Sequence edits in a minibinder against a Shewanella Arm domain protein

The target is an Arm DNA-binding domain-containing protein from an unclassified Shewanella.

Target sequence: MALSDSKLRNIKAPYHGPIEIADRDGLSVRITKNAVIAFYYRFRWQAKQQRIKIGRYPDIKLSVARATALEYRQLLVDNLDPRCHGINRGAARLLGDICNDFMKAYAYPQLSPTTVVLYESFISKYIVPNFNINVERYRYTEWIKLLDGVRNETTAANAGSILKRLKTVIRWSKARGEIKSSACL

Starting binder sequence: MSEIEEVYQEIADLIDRAEENGLSKEAERELRKLLIKFYHLALKDPDRERYMRVWNAFVELFQELLKRR

Predicted structure:
Amino acid sequence: MALSDSKLRNIKAPYHGPIEIADRDGLSVRITKNAVIAFYYRFRWQAKQQRIKIGRYPDIKLSVARATALEYRQLLVDNLDPRCHGINRGAARLLGDICNDFMKAYAYPQLSPTTVVLYESFISKYIVPNFNINVERYRYTEWIKLLDGVRNETTAANAGSILKRLKTVIRWSKARGEIKSSACL
Amino acid sequence: MSEIEEVYQEIADLIDRAEENGLSKEAERELRKLLIKFYHLALKDPDRERYMRVWNAFVELFQELLKRR
């Protein structure tokens, strides 16, 4: 049974109807007794039921909520966790941002000055200028392009060292929950 | 507000009105025009992959409206 904007507009406090009303494509609303209306997307991730809050009506229009649900469906088809691609539409998680978070939270406090300089050089020379991409959309083909670009600019030994540092950054970021995609290294 | 986000809101508003009132021929023409514009803005945006998913979602919602005519 599909929602309509007129149904949502007419929900008033005190609310006595169903707490949850399904729409389509995994979209639903949850409604409180004070007529607070929130859109949710239901999905399965690694065989477990999950739910993500999209936002409140009317701040989020019904068409926006429906489009967002379809976006999440596309992410699931690509084996990307919709929770990592978030509700914040203006903020992409760029590889440079991930590297900077690693530097602030881990490298500066934990690593030797010599190692810190290696990471700073790696980020400034290779990541920020050429591969500051959205990490959740980073497919194997884009990964191969990064590796090939690095190999063309330096020796095979140095390219291997760069890859090792990148893998360290990515592993650290996954462990903190900042990267959820299985498509990343 | 960026141009792509303005077009996003215009498309969303037209879809909401069409869901309530049916898809008029005028609304259909405007949606087609805005979807083409959104597509070209998305291709140039640094977050191209996300905006292409948004565009795909809007096209699907538009196709559902067309089927109900």
């Amino acid at each position: 049974m599909a929602l309509s904007d007129s149904k949502l507009r007419n929900i008033k406090a005190p609310y006595h109807g169903p707490i949850e009303i399904a729409d389509r494509d995994g979209l639903s609303v949850r409604i409180t007794k004070n007529a607070v209306i929130a859109f949710y997307y239901r999905f399965r991730w690694q065989a477990k039921q999950q739910r993500i809050k999209i936002g409140r009506y009317p701040d989020i229009k019904l068409s926006v909520a429906r489009a967002t649900a379809l976006e999440y469906r596309q992410l699931l088809v690509d084996n990307l966790d919709p929770r990592c691609h978030g509700i914040n539409r203006g903020a992409a998680r760029l590889l440079g941002d991930i590297c900077n978070d690693f530097m602030k939270a881990y490298a500066y406090p934990q690593l030797s000055p010599t190692t810190v300089v290696l990471y700073e050089s790696f980020i400034s020379k290779y990541i920020v200028p050429n591969f500051n991409i959205n990490v959740e959309r980073y497919r194997y083909t884009e990964w191969i392009k990064l590796l090939d670009g690095v190999r063309n600019e330096t020796t095979a030994a140095n390219a291997g060292s760069i890859l090792k540092r990148l893998k360290t950054v990515i592993r650290w970021s996954k462990a903190r929950g900042e990267i959820k995609s299985s498509a990343c290294l | 507000m960026s141009e792509i986000e303005e077009v996003y809101q215009e498309i969303a508003d037209l879809i909401d009105r069409a869901e309530e009132n049916g898809l008029s021929k005028e609304a259909e023409r405007e949606l087609r025009k805005l979807l083409i514009k959104f597509y070209h803005l998305a291709l140039k945006d640094p977050d191209r992959e996300r905006y292409m998913r948004v565009w795909n979602a809007f096209v699907e919602l538009f196709q559902e409206l067309l089927k109900r005519r």

All structures and outcomes here are computed predictions, untested by experiment.

Mutant 1. The binder edits are glutamate 19 to arginine, glutamate 49 to serine, valine 54 to isoleucine and leucine 61 to isoleucine. On the target, Glu19 forms salt bridges with Arg24 and Arg66, Glu49 touches Arg137, Val54 touches Glu71, and Leu61 lies against Arg66, Ala67 and Leu70. With these edits, engagement will likely be severely impaired. No reliable pose emerges, possibly because binder Arg19 repels the target arginines.

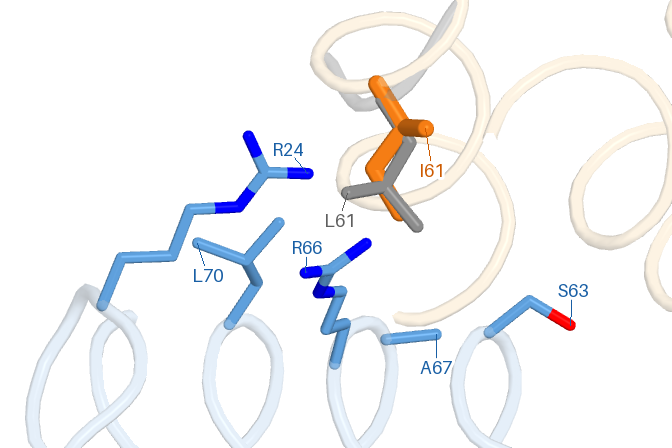
Leucine 61 to isoleucine, overlaid on the parent pose, with the old side chain gray, the new one orange and target residues, including Arg66, Ala67 and Leu70, blue. Each close-up shows one of several predicted models, with close polar atoms joined by dashes; a bond that most other predictions lack is treated as absent in the text.

Mutant 2. The binder takes isoleucine 15 to leucine, aspartate 16 to threonine, glutamate 49 to tryptophan and valine 54 to tyrosine. Ile15 touches target Ser63, Asp16 hydrogen-bonds to that serine's side chain and backbone, and the others contact target Arg137 and Glu71. Introducing these edits sharply lowers predicted affinity. The placement is uncertain; lost hydrogen bonds or aromatic crowding may contribute.

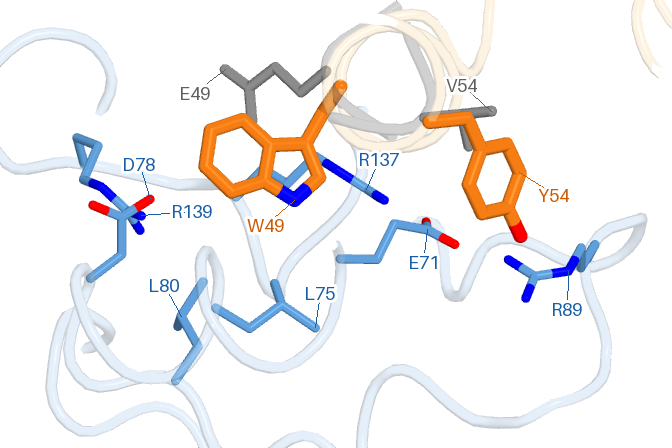
Glutamate 49 to tryptophan and valine 54 to tyrosine, overlaid near target Glu71 and Arg137.

Mutant 3. The binder edits are tyrosine 8 to phenylalanine, aspartate 47 to tyrosine and arginine 53 to glutamate. On the target, Tyr8 touches Val64, Asp47 grazes Ala92 and Asn134, and Arg53 lies along Gln74 and Leu75, with a backbone hydrogen bond to Gln74. Should these be adopted, the target is expected to be held far more weakly. No dependable complex results, perhaps because glutamate cannot reproduce arginine's long packing surface.

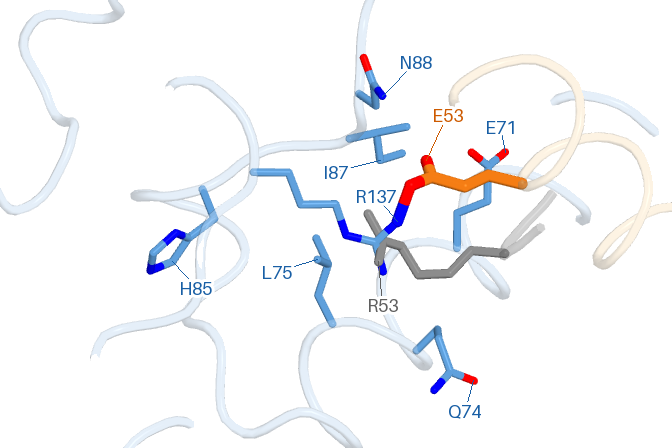
Arginine 53 to glutamate near target Gln74 and Leu75.

Mutant 4. The binder takes glutamine 9 to aspartate, aspartate 47 to tyrosine and glutamate 64 to aspartate. Only Asp47 has a contact, its faint one with target Ala92 and Asn134. Engagement will likely be enhanced, and this mutant becomes the parent sequence. Binder Tyr47 rests on target Gly90 and Ala91, Asp9 brushes target Lys61 and Arg89, and Asp64 brushes target Arg24. Added packing and acids near positive charges may both help. Tyr47 alone probably does not explain mutant 3.

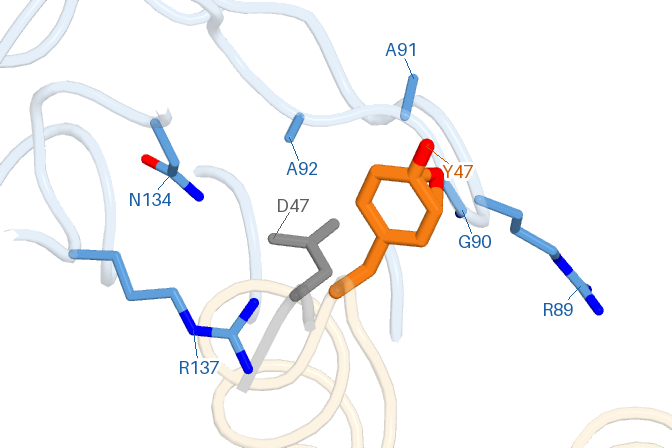
Aspartate 47 to tyrosine near target Gly90 and Ala91.

Mutant 5. The binder edits are aspartate 16 to histidine, tyrosine 47 to asparagine and arginine 53 to lysine. The old residues contact, respectively, target Ser63, Gly90 and Ala91, and Gln74 and Leu75. Introducing these edits greatly lowers predicted affinity. The model finds no trustworthy pose. As in mutant 2, losing the carboxylate that accepts hydrogen bonds from target Ser63 is a plausible cause.

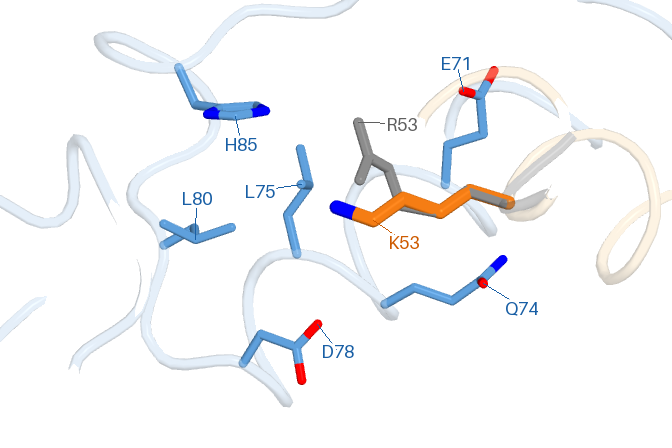
Arginine 53 to lysine, overlaid near target Gln74 and Leu75.

Mutant 6. The binder takes glutamate 19 to aspartate, tyrosine 47 to aspartate, valine 54 to arginine and glutamine 63 to glutamate. On the target, Glu19 pairs with Arg24 and Arg66, Tyr47 covers Gly90 and Ala91, and Val54 touches Glu71; Gln63 has no stable partner. Should these be adopted, the target is predicted to be held more tightly, making this the parent sequence. Binder Asp19 retains target Arg66, Asp47 hydrogen-bonds to target Asn134 and pairs with Arg137, and Arg54 pairs with target Glu71. Binder Glu49 gains a salt bridge to target Arg139, while Glu63 stays unengaged. Better charge matching probably outweighs the lost contacts.

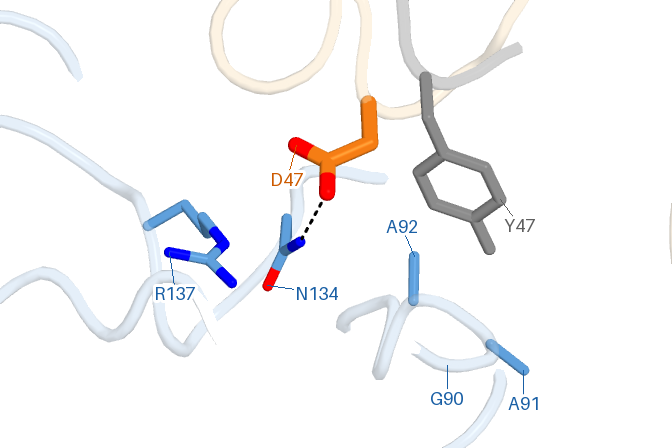
Tyrosine 47 to aspartate near target Asn134 and Arg137.

Mutant 7. The binder edits are arginine 54 to valine, glutamate 60 to methionine and aspartate 64 to glutamate. The old residues form salt bridges with target Glu71, Arg73 and Arg24, respectively. With these edits, engagement will likely be strongly impaired. Binder Glu64 keeps its pairing, but Val54 and Met60 merely touch target Glu71 and Leu70. The missing charges are a likely cost, although binder Arg50 now pairs with target Glu71.

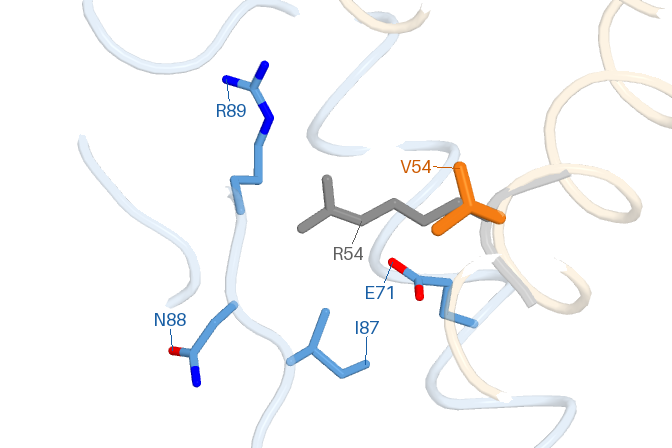
Arginine 54 to valine near target Glu71.

Mutant 8. The binder takes tyrosine 8 to tryptophan, aspartate 9 to glutamine, alanine 12 to glutamate and aspartate 47 to leucine. On the target, Tyr8 touches Val64 and Arg89, Asp9 pairs with Arg89, Ala12 makes a backbone hydrogen bond to Ser63, and Asp47 engages Asn134 and Arg137. Introducing these edits markedly lowers predicted affinity. No convincing pose remains, perhaps because salt bridges disappear and binder Glu12 crowds target Ser63.

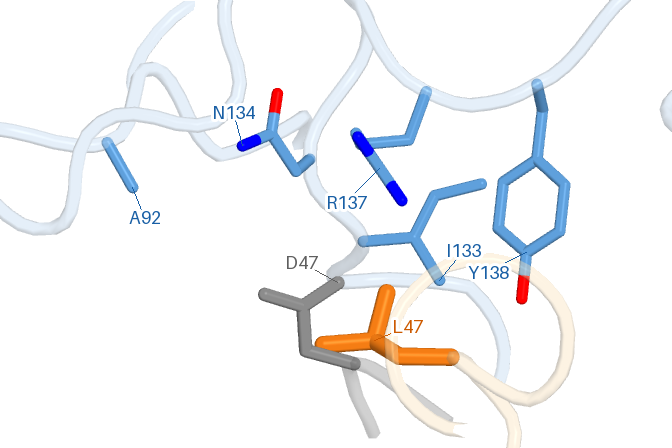
Aspartate 47 to leucine near target Asn134 and Arg137.

Mutant 9. The binder edits are glutamate 5 to asparagine, aspartate 9 to isoleucine and arginine 50 to valine. Both acids pair with target Arg89, and Arg50 hydrogen-bonds to the target backbone at Asn88 and Gly90. Should these be adopted, the target is expected to be held more weakly. Binder Asn5 and Ile9 find no lasting partners, and Val50 only grazes target Arg137. Releasing this target loop probably costs more than is gained by removing a positive charge beside Arg137.

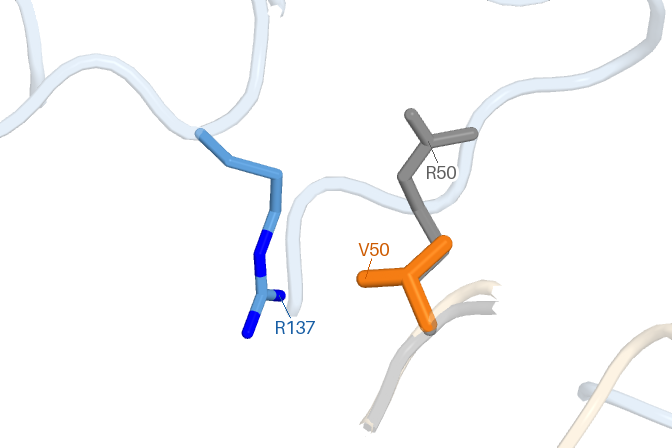
Arginine 50 to valine near target Arg137, with the parent laid onto the mutant's pose.

Mutant 10. The binder takes aspartate 9 to methionine, arginine 54 to valine, glutamate 60 to methionine and aspartate 64 to glutamate. The old residues pair with target Arg89, Glu71, Arg73 and Arg24, respectively. Engagement will likely be severely impaired. Binder Met9 settles against target Lys61, and Glu64 keeps target Arg24 but nears the like-charged Asp25. As in mutant 7, nonpolar contact seems a poor substitute for these salt bridges.

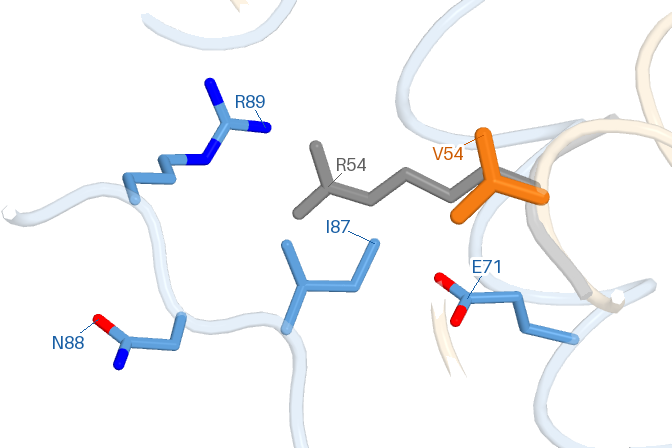
Arginine 54 to valine near target Glu71 and Arg89.

Mutant 11. The binder edits are tyrosine 8 to leucine, tyrosine 51 to alanine and asparagine 56 to methionine. Tyr8 touches target Val64 and Arg89, Tyr51 has no persistent contact, and Asn56 skims target Gln74. Introducing these edits raises predicted affinity, and the mutant becomes the parent sequence. The new side chains make little or no contact, so the benefit may be indirect. Removing bulky rings could let the helices reseat: binder Phe58 now reaches target Val64, and binder Arg50 pairs with target Glu71.

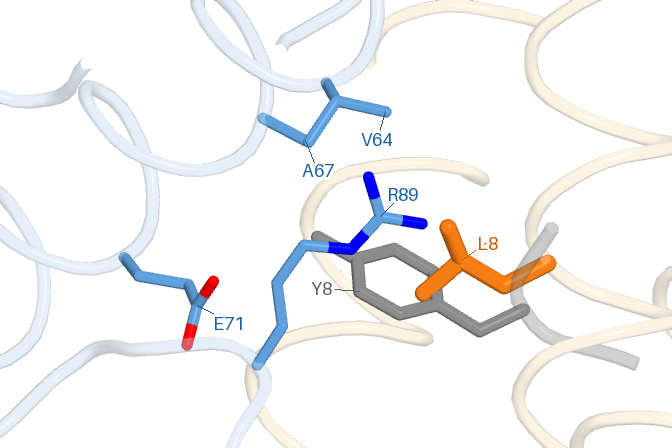
Tyrosine 8 to leucine near target Val64 and Arg89.

Mutant 12. The binder takes glutamate 20 to leucine, alanine 57 to tyrosine and glutamate 60 to aspartate. On the target, Glu20 hydrogen-bonds to Ser6, Ala57 sits against Ala67 and Leu70, and Glu60 touches Leu70 and pairs with Arg73. Should these be adopted, the target is predicted to be held much more weakly. The pose is unresolved; tyrosine may be too large where the helices meet, and leucine's side chain cannot hydrogen-bond.

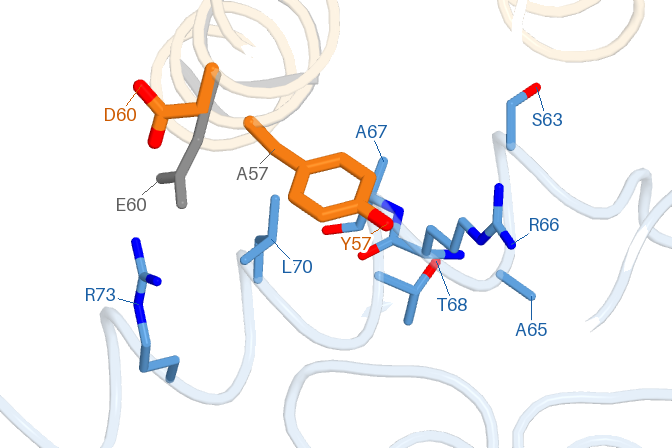
Alanine 57 to tyrosine and glutamate 60 to aspartate, overlaid near target Ala67, Leu70 and Arg73.

Mutant 13. The binder edits are aspartate 13 to threonine, isoleucine 15 to alanine, alanine 51 to methionine and arginine 54 to leucine. Asp13 pairs with target Lys61, Ile15 and Arg54 touch target Ser63 and Glu71, and Ala51 has no steady partner. Engagement will likely be greatly impaired. Those contacts all fade, Met51 adds none, and binder Arg53 leaves target Gln74, suggesting that both contacting helices loosen.

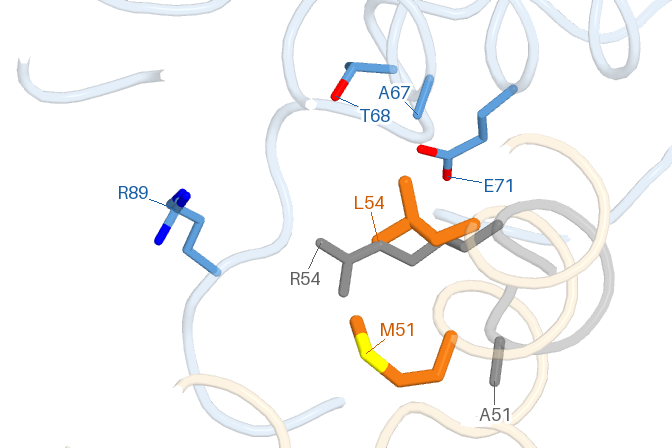
Arginine 54 to leucine and alanine 51 to methionine near target Ala67 and Glu71.

Mutant 14. The binder takes aspartate 9 to glutamate, arginine 54 to valine and lysine 67 to arginine. Asp9 makes a backbone hydrogen bond with target Lys61, Arg54 rests on target Glu71, and Lys67 has no regular contact. Introducing these edits sharply lowers predicted affinity. Binder Glu9 pairs with target Lys61, but Val54 hardly reaches target Glu71, and binder Asp47 loses its salt bridge to target Arg137. Every mutant removing Arg54 does poorly, which suggests its importance without isolating it.

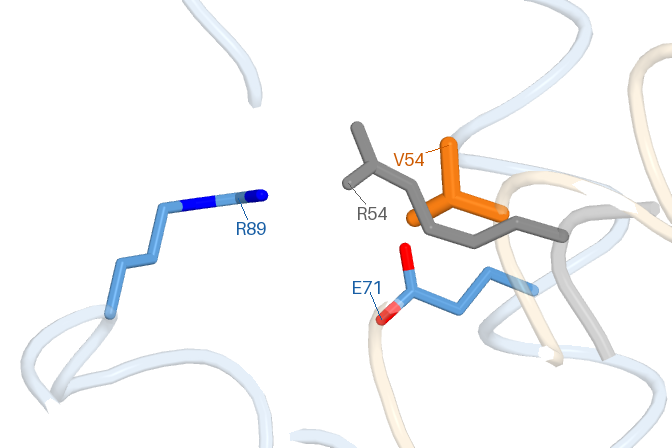
Arginine 54 to valine beside target Glu71 and Arg89.

Mutant 15. The binder edits are glutamate 5 to phenylalanine, glutamate 20 to glutamine, alanine 57 to isoleucine and leucine 61 to valine. Glu5 has no stable partner here, Glu20 hydrogen-bonds to target Ser6, and Ala57 and Leu61 cover target Ala67 and Leu70. Should these be adopted, the target is expected to be held far more weakly. Binder Gln20 shifts its hydrogen bond to target Ser4, Ile57 keeps its contacts, and Phe5 and Val61 make none consistently. A larger residue at 57 beside a shorter one at 61 may spoil the fit.

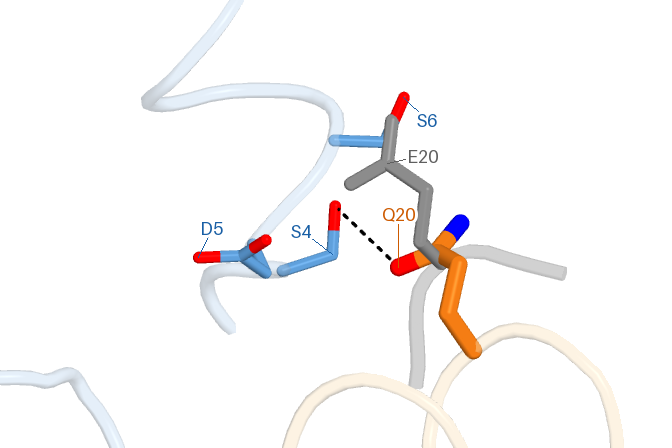
Glutamate 20 to glutamine near target Ser4, Asp5 and Ser6.

The best design is mutant 11, which builds on mutants 4 and 6, with position 47 back at aspartate. It is predicted to bind far better than the starting binder, through a confidently modelled interface.

Final binder sequence: MSEIEEVLDEIADLIDRADENGLSKEAERELRKLLIKFYHLALKDPDRERAMRRWMAFVELFEDLLKRR

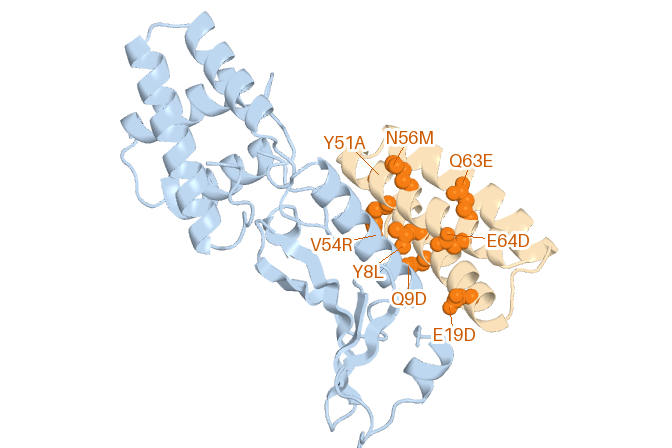
The final complex, with the target pale blue, the binder pale orange and side chains differing from the start as orange spheres.

Although no edit is tested alone, the predictions favor a close-fitting nonpolar center: binder Ala57, Phe58 and Leu61 against target Val64, Ala67 and Leu70. Around target Ser63, they favor a small residue at binder position 12, isoleucine at 15 and a hydrogen-bonding aspartate at 16, with binder Glu20 meeting target Ser6.

At the edges, they favor acids at binder positions 9, 13, 19, 47, 60 and 64, facing target Lys61 (both 9 and 13), Arg66, Arg137, Arg73 and Arg24. Long arginines suit binder positions 50, 53 and 54, along target Glu71, Gln74, Leu75 and Asn88. The predictions disfavor positive charge at binder position 19, bulk at 12 or 57, a shorter side chain at 61, and trading established salt bridges for nonpolar contact.